A lone lysine stands among the mostly uncharged side chains of this site on transthyretin from teleost fish, a stretch of β-sheet with its adjoining loops. The binder is a 69-residue miniprotein. Every structure and binding outcome described here comes from computational prediction, and none from measurement.

Target sequence: MHSCSTMARAITFVLFASTLFCCQAAPVDPHGSSDVHCPLNVKILDAMKGAPAGNVALTVFRQGADKTWEKVGSGNTNIAGEVHDLLSEQDFIPGVYRVEFDSKTYWKTEGRTPFHEVAEVVFEAHAEGHRHYTLALLLSPFSYTTTAVVGKGHD

Starting binder sequence: QEPKVLPLRFKRDKDGTRKARARIGDKELYFSVKSDNVSDAVERIRRLLKFLGFDNLDFSKVTEVVEVQ

Here is the predicted structure of the unmutated complex.
Amino acid sequence: MHSCSTMARAITFVLFASTLFCCQAAPVDPHGSSDVHCPLNVKILDAMKGAPAGNVALTVFRQGADKTWEKVGSGNTNIAGEVHDLLSEQDFIPGVYRVEFDSKTYWKTEGRTPFHEVAEVVFEAHAEGHRHYTLALLLSPFSYTTTAVVGKGHD
Amino acid sequence: QEPKVLPLRFKRDKDGTRKARARIGDKELYFSVKSDNVSDAVERIRRLLKFLGFDNLDFSKVTEVVEVQ
């Protein structure tokens, strides 16, 4: 009795309540507090329009012991020019990181000829503390300006 | 509301990149700006800080370290 018919009912119930089960089973931070739990965040401002730069593709790399780069995250900026959930707290281990922004594609879509093939930020995440990083980029066709904002995590 | 003075002390790298550090509340900020002059660097930083939600800042205390031979 416990085997096939009971499991089939439980599976069917779980599948039909999958939205509820997924919402309940998945650890989701309620109400947009994900920034507190996102150790690496990105914000990009388009210097020509004075508005957020949306749909900018980016890739996060971590340097390995052999000095090679391993891809550890990726995303695209939203309409607010932001990317969150690039890495979990557990995956954001101490080390040297490189974030590459596909600024060339962004500018071409905006109808401009960019100077740089890519924009990048290279930084070291240290072992001490649970630091959270926001990388802000002011993006022009011919230059870019970076700011790193470093705060403590809330552990 | 009274503007908060944000002191910026720029140092230039060999490639002309201006770098500065600042602290606002419990946050540390690190700036890297490729610009022709300090005024342009400050304006770019101001735009970025406003975008980041750091409004009402006064940039009257900005200096640049000059290398001495």

In the starting model, the binder's third strand extends the target sheet, with binder Glu28, Tyr30 and Ser32 forming backbone hydrogen bonds to target Val150, Ala148 and Thr146, respectively. The binder's helix lays Arg44, Leu48, Phe51 and Leu52 across the face of that sheet. Each mutant is made from and compared with the incumbent, the best design so far, and every mutation is in the binder.

Y30V, in the third strand, is computed to be unfavorable. Valine keeps the backbone hydrogen bond to target Ala148 but gives up the contacts of tyrosine with target Ala148 and Val150. The smaller contact surface may contribute, although it need not be the whole cause.

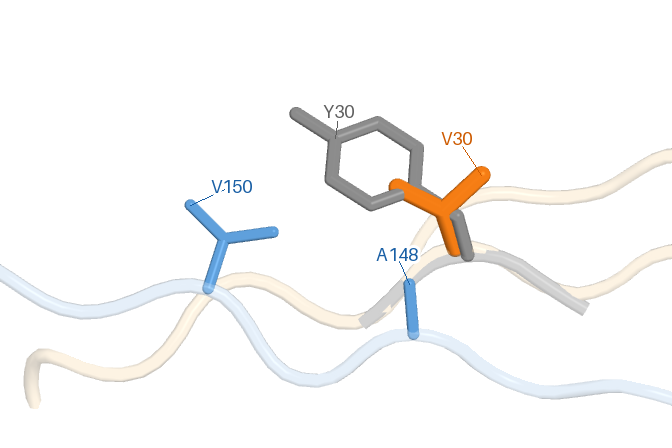
Y30V beside target Ala148 and Val150, with the old side chain in gray, the new one in orange and target residues in blue. Dashes in these pictures mark polar contacts in a single prediction; the text goes by what most predictions agree on, which may be fewer bonds.

S35A leaves predicted binding about the same. Neither serine nor alanine at this loop position makes lasting contact with the target, and an added contact between binder Leu48 and target Thr147 brings no evident benefit.

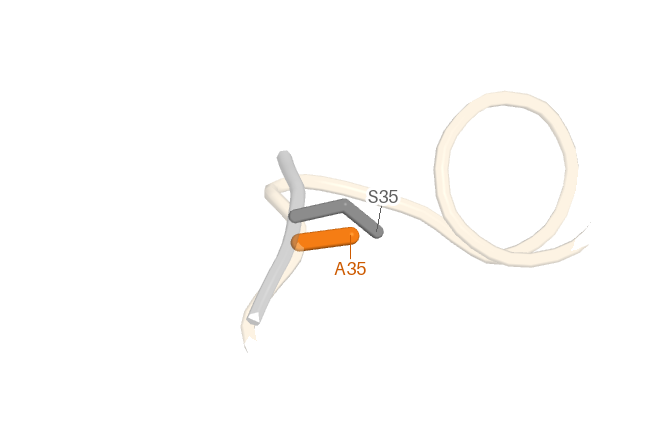
S35A, with no target residue near enough to be drawn.

R47I, in the helix, is neutral in the calculation. Arginine touches target Ala47 and hydrogen-bonds to its backbone, whereas isoleucine rests against target Leu138, and binder Leu48 loses touch with target Leu137. The new nonpolar contact may roughly repay these losses.

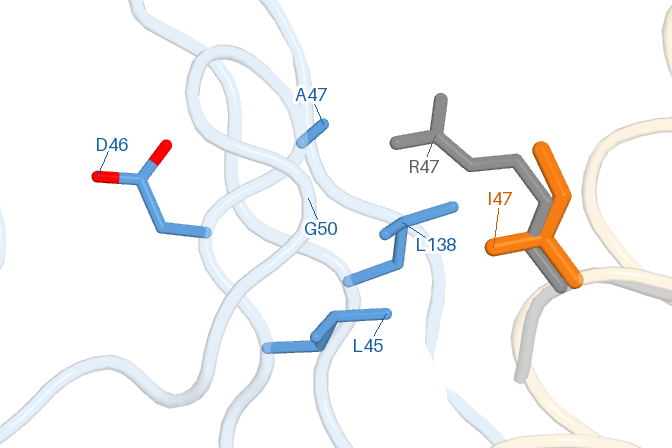
R47I with target Leu45, Asp46, Ala47, Gly50 and Leu138.

With S32T, the modelled interaction is essentially unchanged. Both residues pair with target Thr146 through the backbone, an interaction that has no need of threonine's extra methyl group.

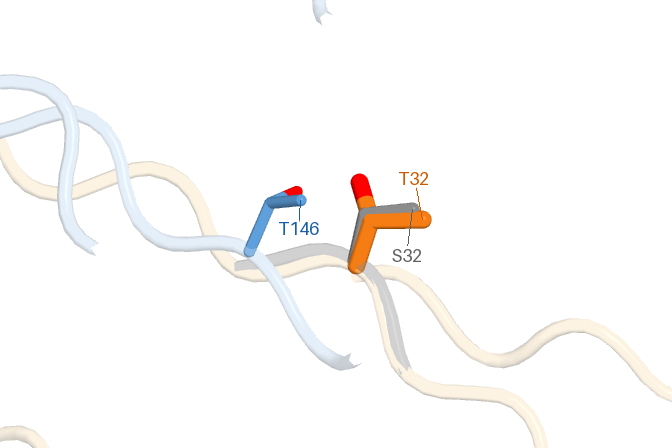
S32T beside target Thr146.

Y30T has no appreciable effect on predicted binding. Like valine, threonine preserves the backbone bond to target Ala148 and loses the side-chain contacts with target Ala148 and Val150, so that loss alone cannot account for the valine result. Binder Leu48 gains a contact with target Thr147, which might compensate, although the same gain did not help S35A.

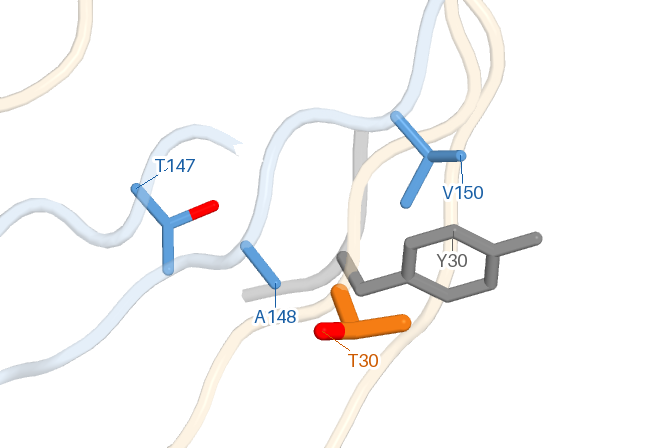
Y30T with target Thr147, Ala148 and Val150.

The helix mutation R44L is predicted to impair binding. Arginine lies along target Leu138 and Thr145 and hydrogen-bonds to target Ser143. Leucine retains only the Leu138 contact, and binder Leu48 also parts from target Leu137. This spot seems to suit a long side chain that combines a nonpolar stem with a polar tip.

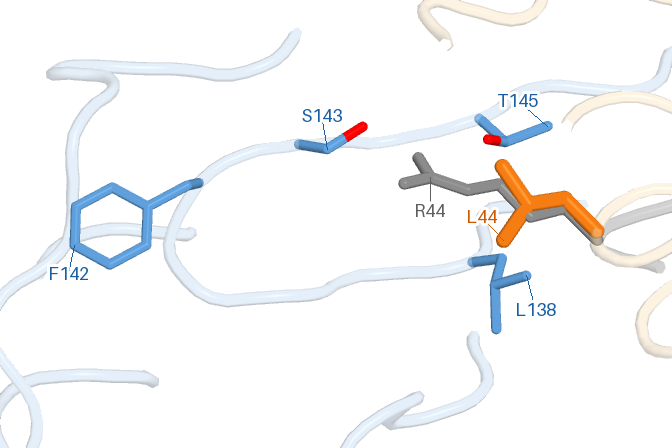
R44L with target Leu138, Phe142, Ser143 and Thr145.

D26E is neither favored nor disfavored by the calculation. Both acidic residues merely graze target Val150 from a binder loop, and the extra methylene finds no new partner. The starting design is still the incumbent.

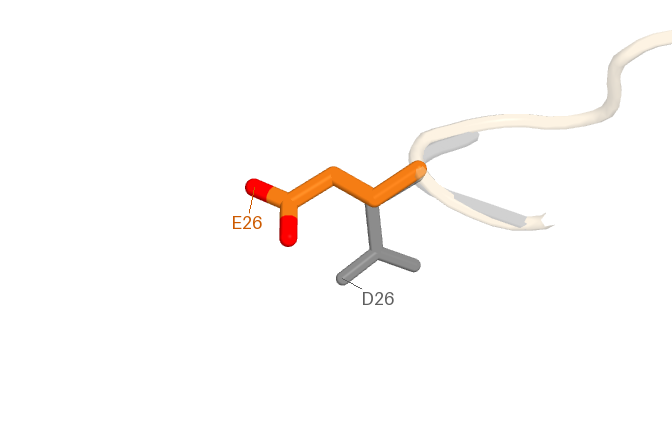
D26E, with no target residue within drawing distance.

K34E is predicted to improve binding. Lysine, in the loop after the third strand, has no persistent partner on the target, whereas glutamate lies against target Ser143 and hydrogen-bonds to the backbone of target Tyr144. A carboxylate can accept a hydrogen bond from a backbone amide, as a lysine side chain cannot, and this plausibly secures the end of the paired strands. The mutant becomes the incumbent.

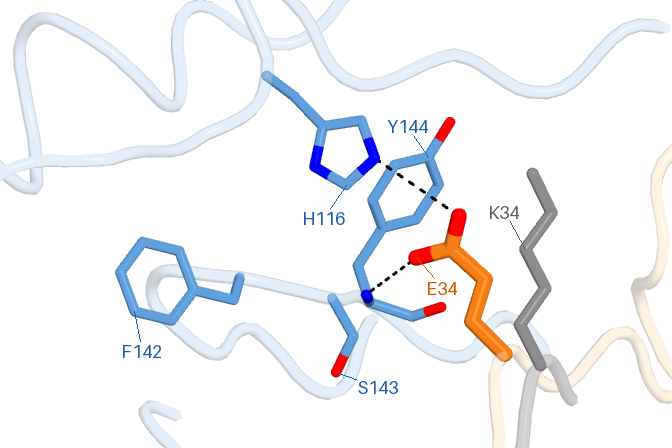
K34E with target His116, Phe142, Ser143 and Tyr144.

With F51E, in the helix, the modelled interaction gets weaker. Phenylalanine covers target Lys43, Ile44, Leu45 and Pro52, and its backbone hydrogen-bonds to the lysine. Glutamate forms a salt bridge with Lys43 and still touches it and Leu45, but the other interactions disappear. Pairing with the site's lysine apparently does not make up for removing an aromatic ring from a largely nonpolar patch.

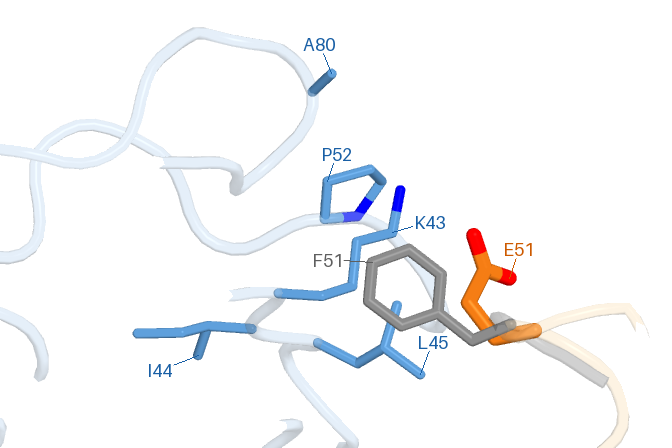
F51E with target Lys43, Ile44, Leu45, Pro52 and Ala80.

Y30H is disfavored by the calculation. Histidine maintains the backbone bond to target Ala148 but, although aromatic, does not reproduce the contacts of tyrosine with target Ala148 and Val150. Threonine sheds the same contacts without penalty, so they do not fully explain the preferences at this position.

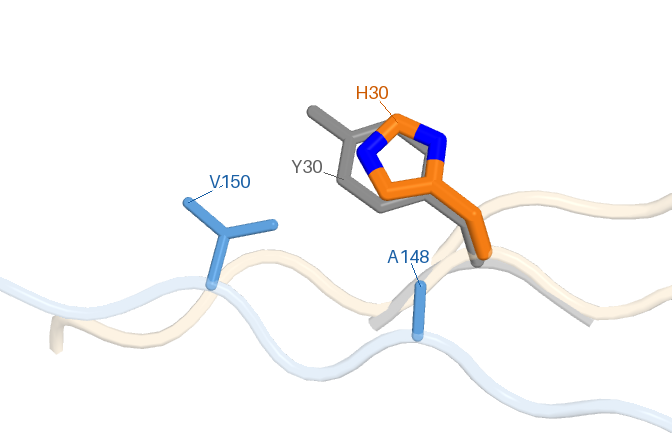
Y30H beside target Ala148 and Val150.

E28F, in the third strand, is computed to be strongly unfavorable. Glutamate pairs with target Val150 through the backbone, but the mutant cannot be placed reliably on the target, leaving its contacts unknown. Phenylalanine could in principle make the same backbone bond, so the cause is unresolved.

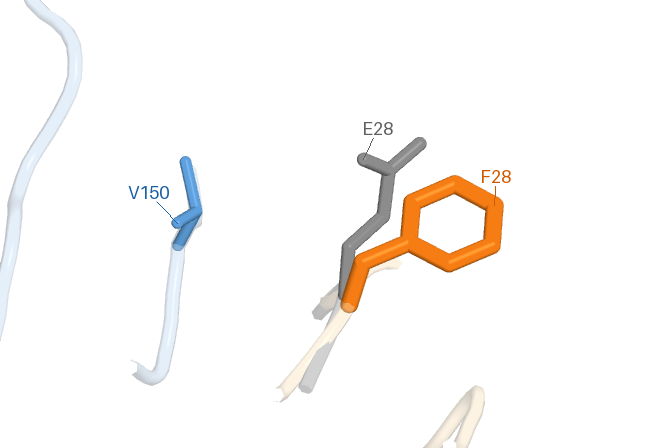
E28F near target Val150, with the mutant superimposed on the incumbent's pose.

L48A is predicted to impair binding. From the helix, leucine reaches target Ala136, Leu137 and Leu138 on one strand and Thr145, Thr146 and Thr147 on its neighbor. Alanine only brushes Leu138 and Thr147. Binder Leu52 picks up a contact with target Thr147, while binder Phe51 loses target Pro52. The shortened side chain probably leaves the center of the interface underfilled.

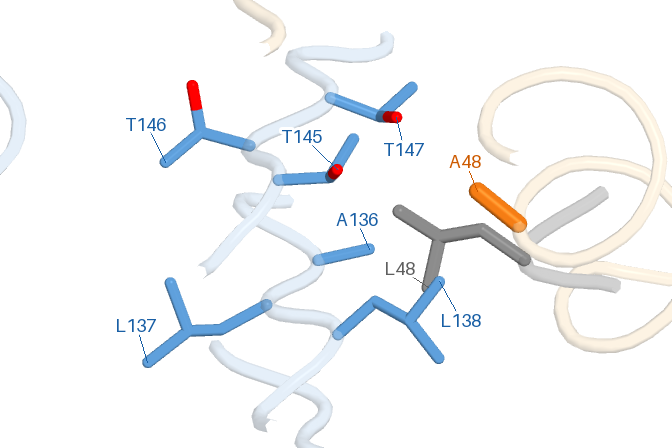
L48A with target Ala136, Leu137, Leu138, Thr145, Thr146 and Thr147.

F31H, in the third strand, is favored by the calculation. Histidine preserves the contact of phenylalanine with target Thr147 and adds a hydrogen bond to it, although binder Tyr30 no longer rests against target Ala148. Threonine presents both a methyl and a hydroxyl group, so a ring with polar nitrogens is plausibly the better match. This mutant, which also carries K34E, becomes the incumbent.

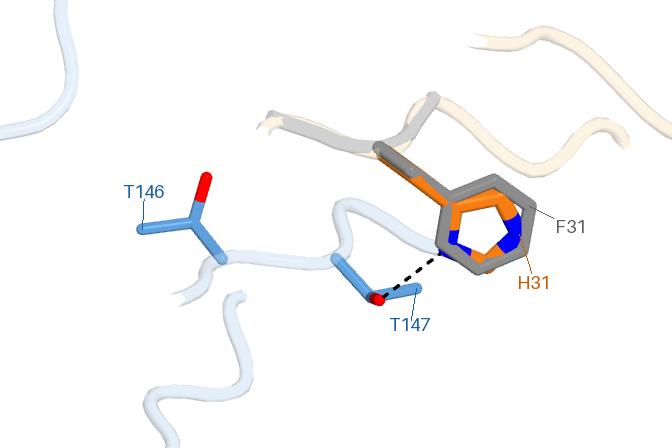
F31H beside target Thr146 and Thr147.

K50S makes little difference to the modelled interaction. Although this position belongs to the helix that meets the target, neither lysine nor serine engages the target consistently.

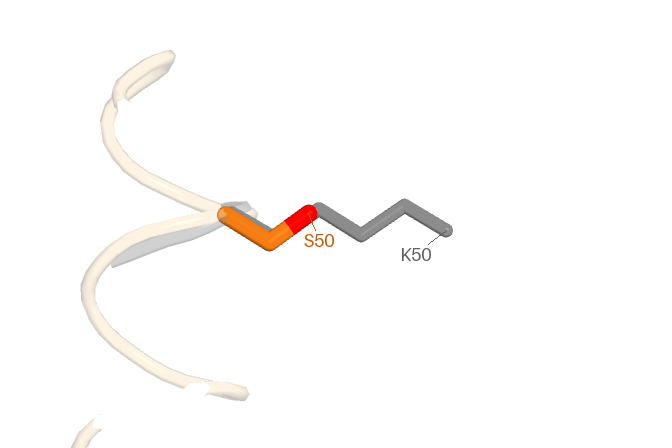
K50S, with no target residue close enough to appear.

With V33R, the modelled interaction gets much weaker. Valine, in the third strand, sits against target Thr145, while arginine finds no stable partner. Binder His31 and Leu48 lose their close packing with target Thr147 and Thr145, respectively, and binder Arg44 switches its hydrogen bond from target Ser143 to Thr145. These changes suggest that a long, charged side chain fits poorly here and disturbs its neighbors.

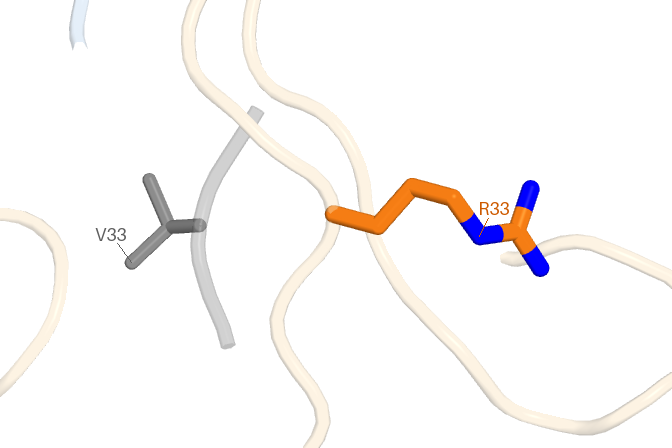
V33R, with the incumbent superimposed on the mutant's pose and no target residue near enough to be drawn.

I45F, in the helix, is computed to be unfavorable. Isoleucine has no lasting target contact, whereas phenylalanine reaches target Thr147. Binder His31 gains a hydrogen bond to the backbone of target Thr146, binder Arg44 bonds to target Thr145, and binder Arg47 meets target Leu138. However, His31 no longer lies snugly against target Thr147, and binder Leu52 loses target Lys43. The bulkier ring may rearrange the interface at a cost that the added contacts do not repay.

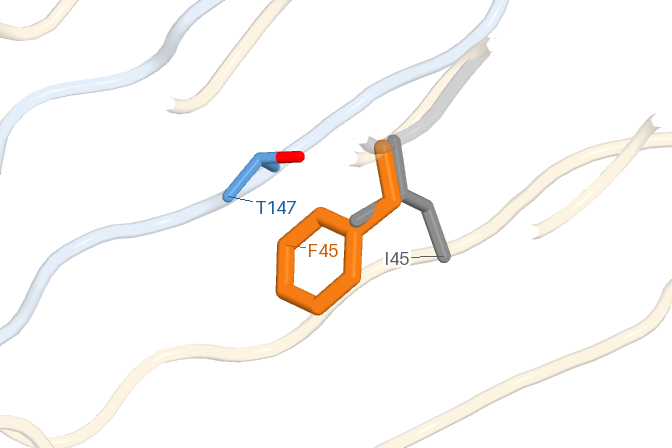
I45F beside target Thr147.

R23K is computed to be neutral. This exchange in the binder's second strand conserves the positive charge, and neither residue makes sustained contact with the target. The incumbent is retained.

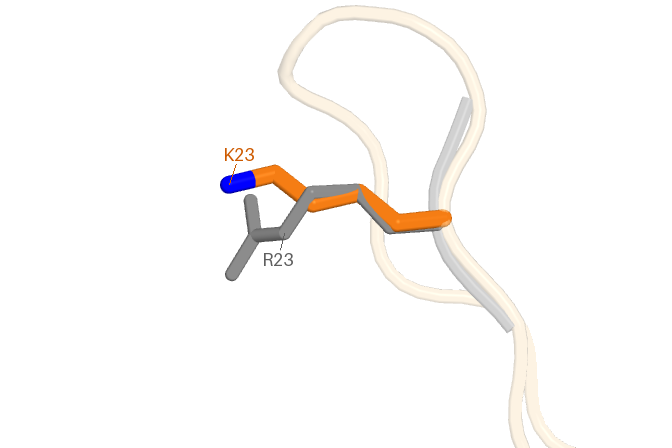
R23K, with no target residue in drawing range.

The best design overall carries F31H and K34E, and is predicted to bind far better than the starting design. Its interface is modelled with confidence. In this model, binder Glu34 also hydrogen-bonds to target His116, and binder Lys27 forms a salt bridge with target Asp155, which lies near the like charge of binder Asp26.

Final binder sequence: QEPKVLPLRFKRDKDGTRKARARIGDKELYHSVESDNVSDAVERIRRLLKFLGFDNLDFSKVTEVVEVQ

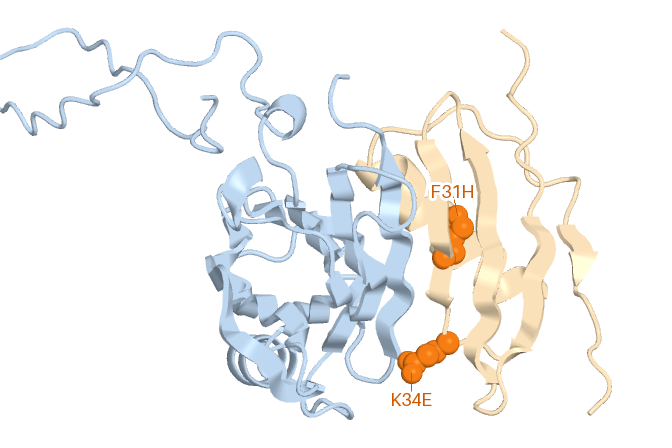
The final complex, with the target in pale blue, the binder in pale orange and the side chains introduced by F31H and K34E as orange spheres.

Against this target, the predictions favor a binder strand that pairs with the backbone of target Thr146, Ala148 and Val150, together with a helix that covers the adjoining sheet. On the binder helix, they favor a substantial aliphatic side chain such as Leu48 at the center, an aromatic one such as Phe51 over the patch around target Leu45, and a long one with a polar tip such as Arg44 reaching target Ser143. Along the binder strand and the following loop, they favor compact Val33 against target Thr145, flanked by side chains that combine close contact with hydrogen bonding: His31 toward target Thr147, and Glu34 toward target His116 and the Tyr144 backbone.

Binder positions 23, 26, 32, 35, 47 and 50 tolerate the substitutions tried without predicted gain, and position 30 accepts tyrosine or threonine better than valine or histidine. The calculations argue against shrinking binder Leu48, replacing Arg44 with leucine, placing arginine at 33 or glutamate at 51, and introducing phenylalanine at 28 or 45. They favor new polar interactions that leave the packing at the center of the interface intact.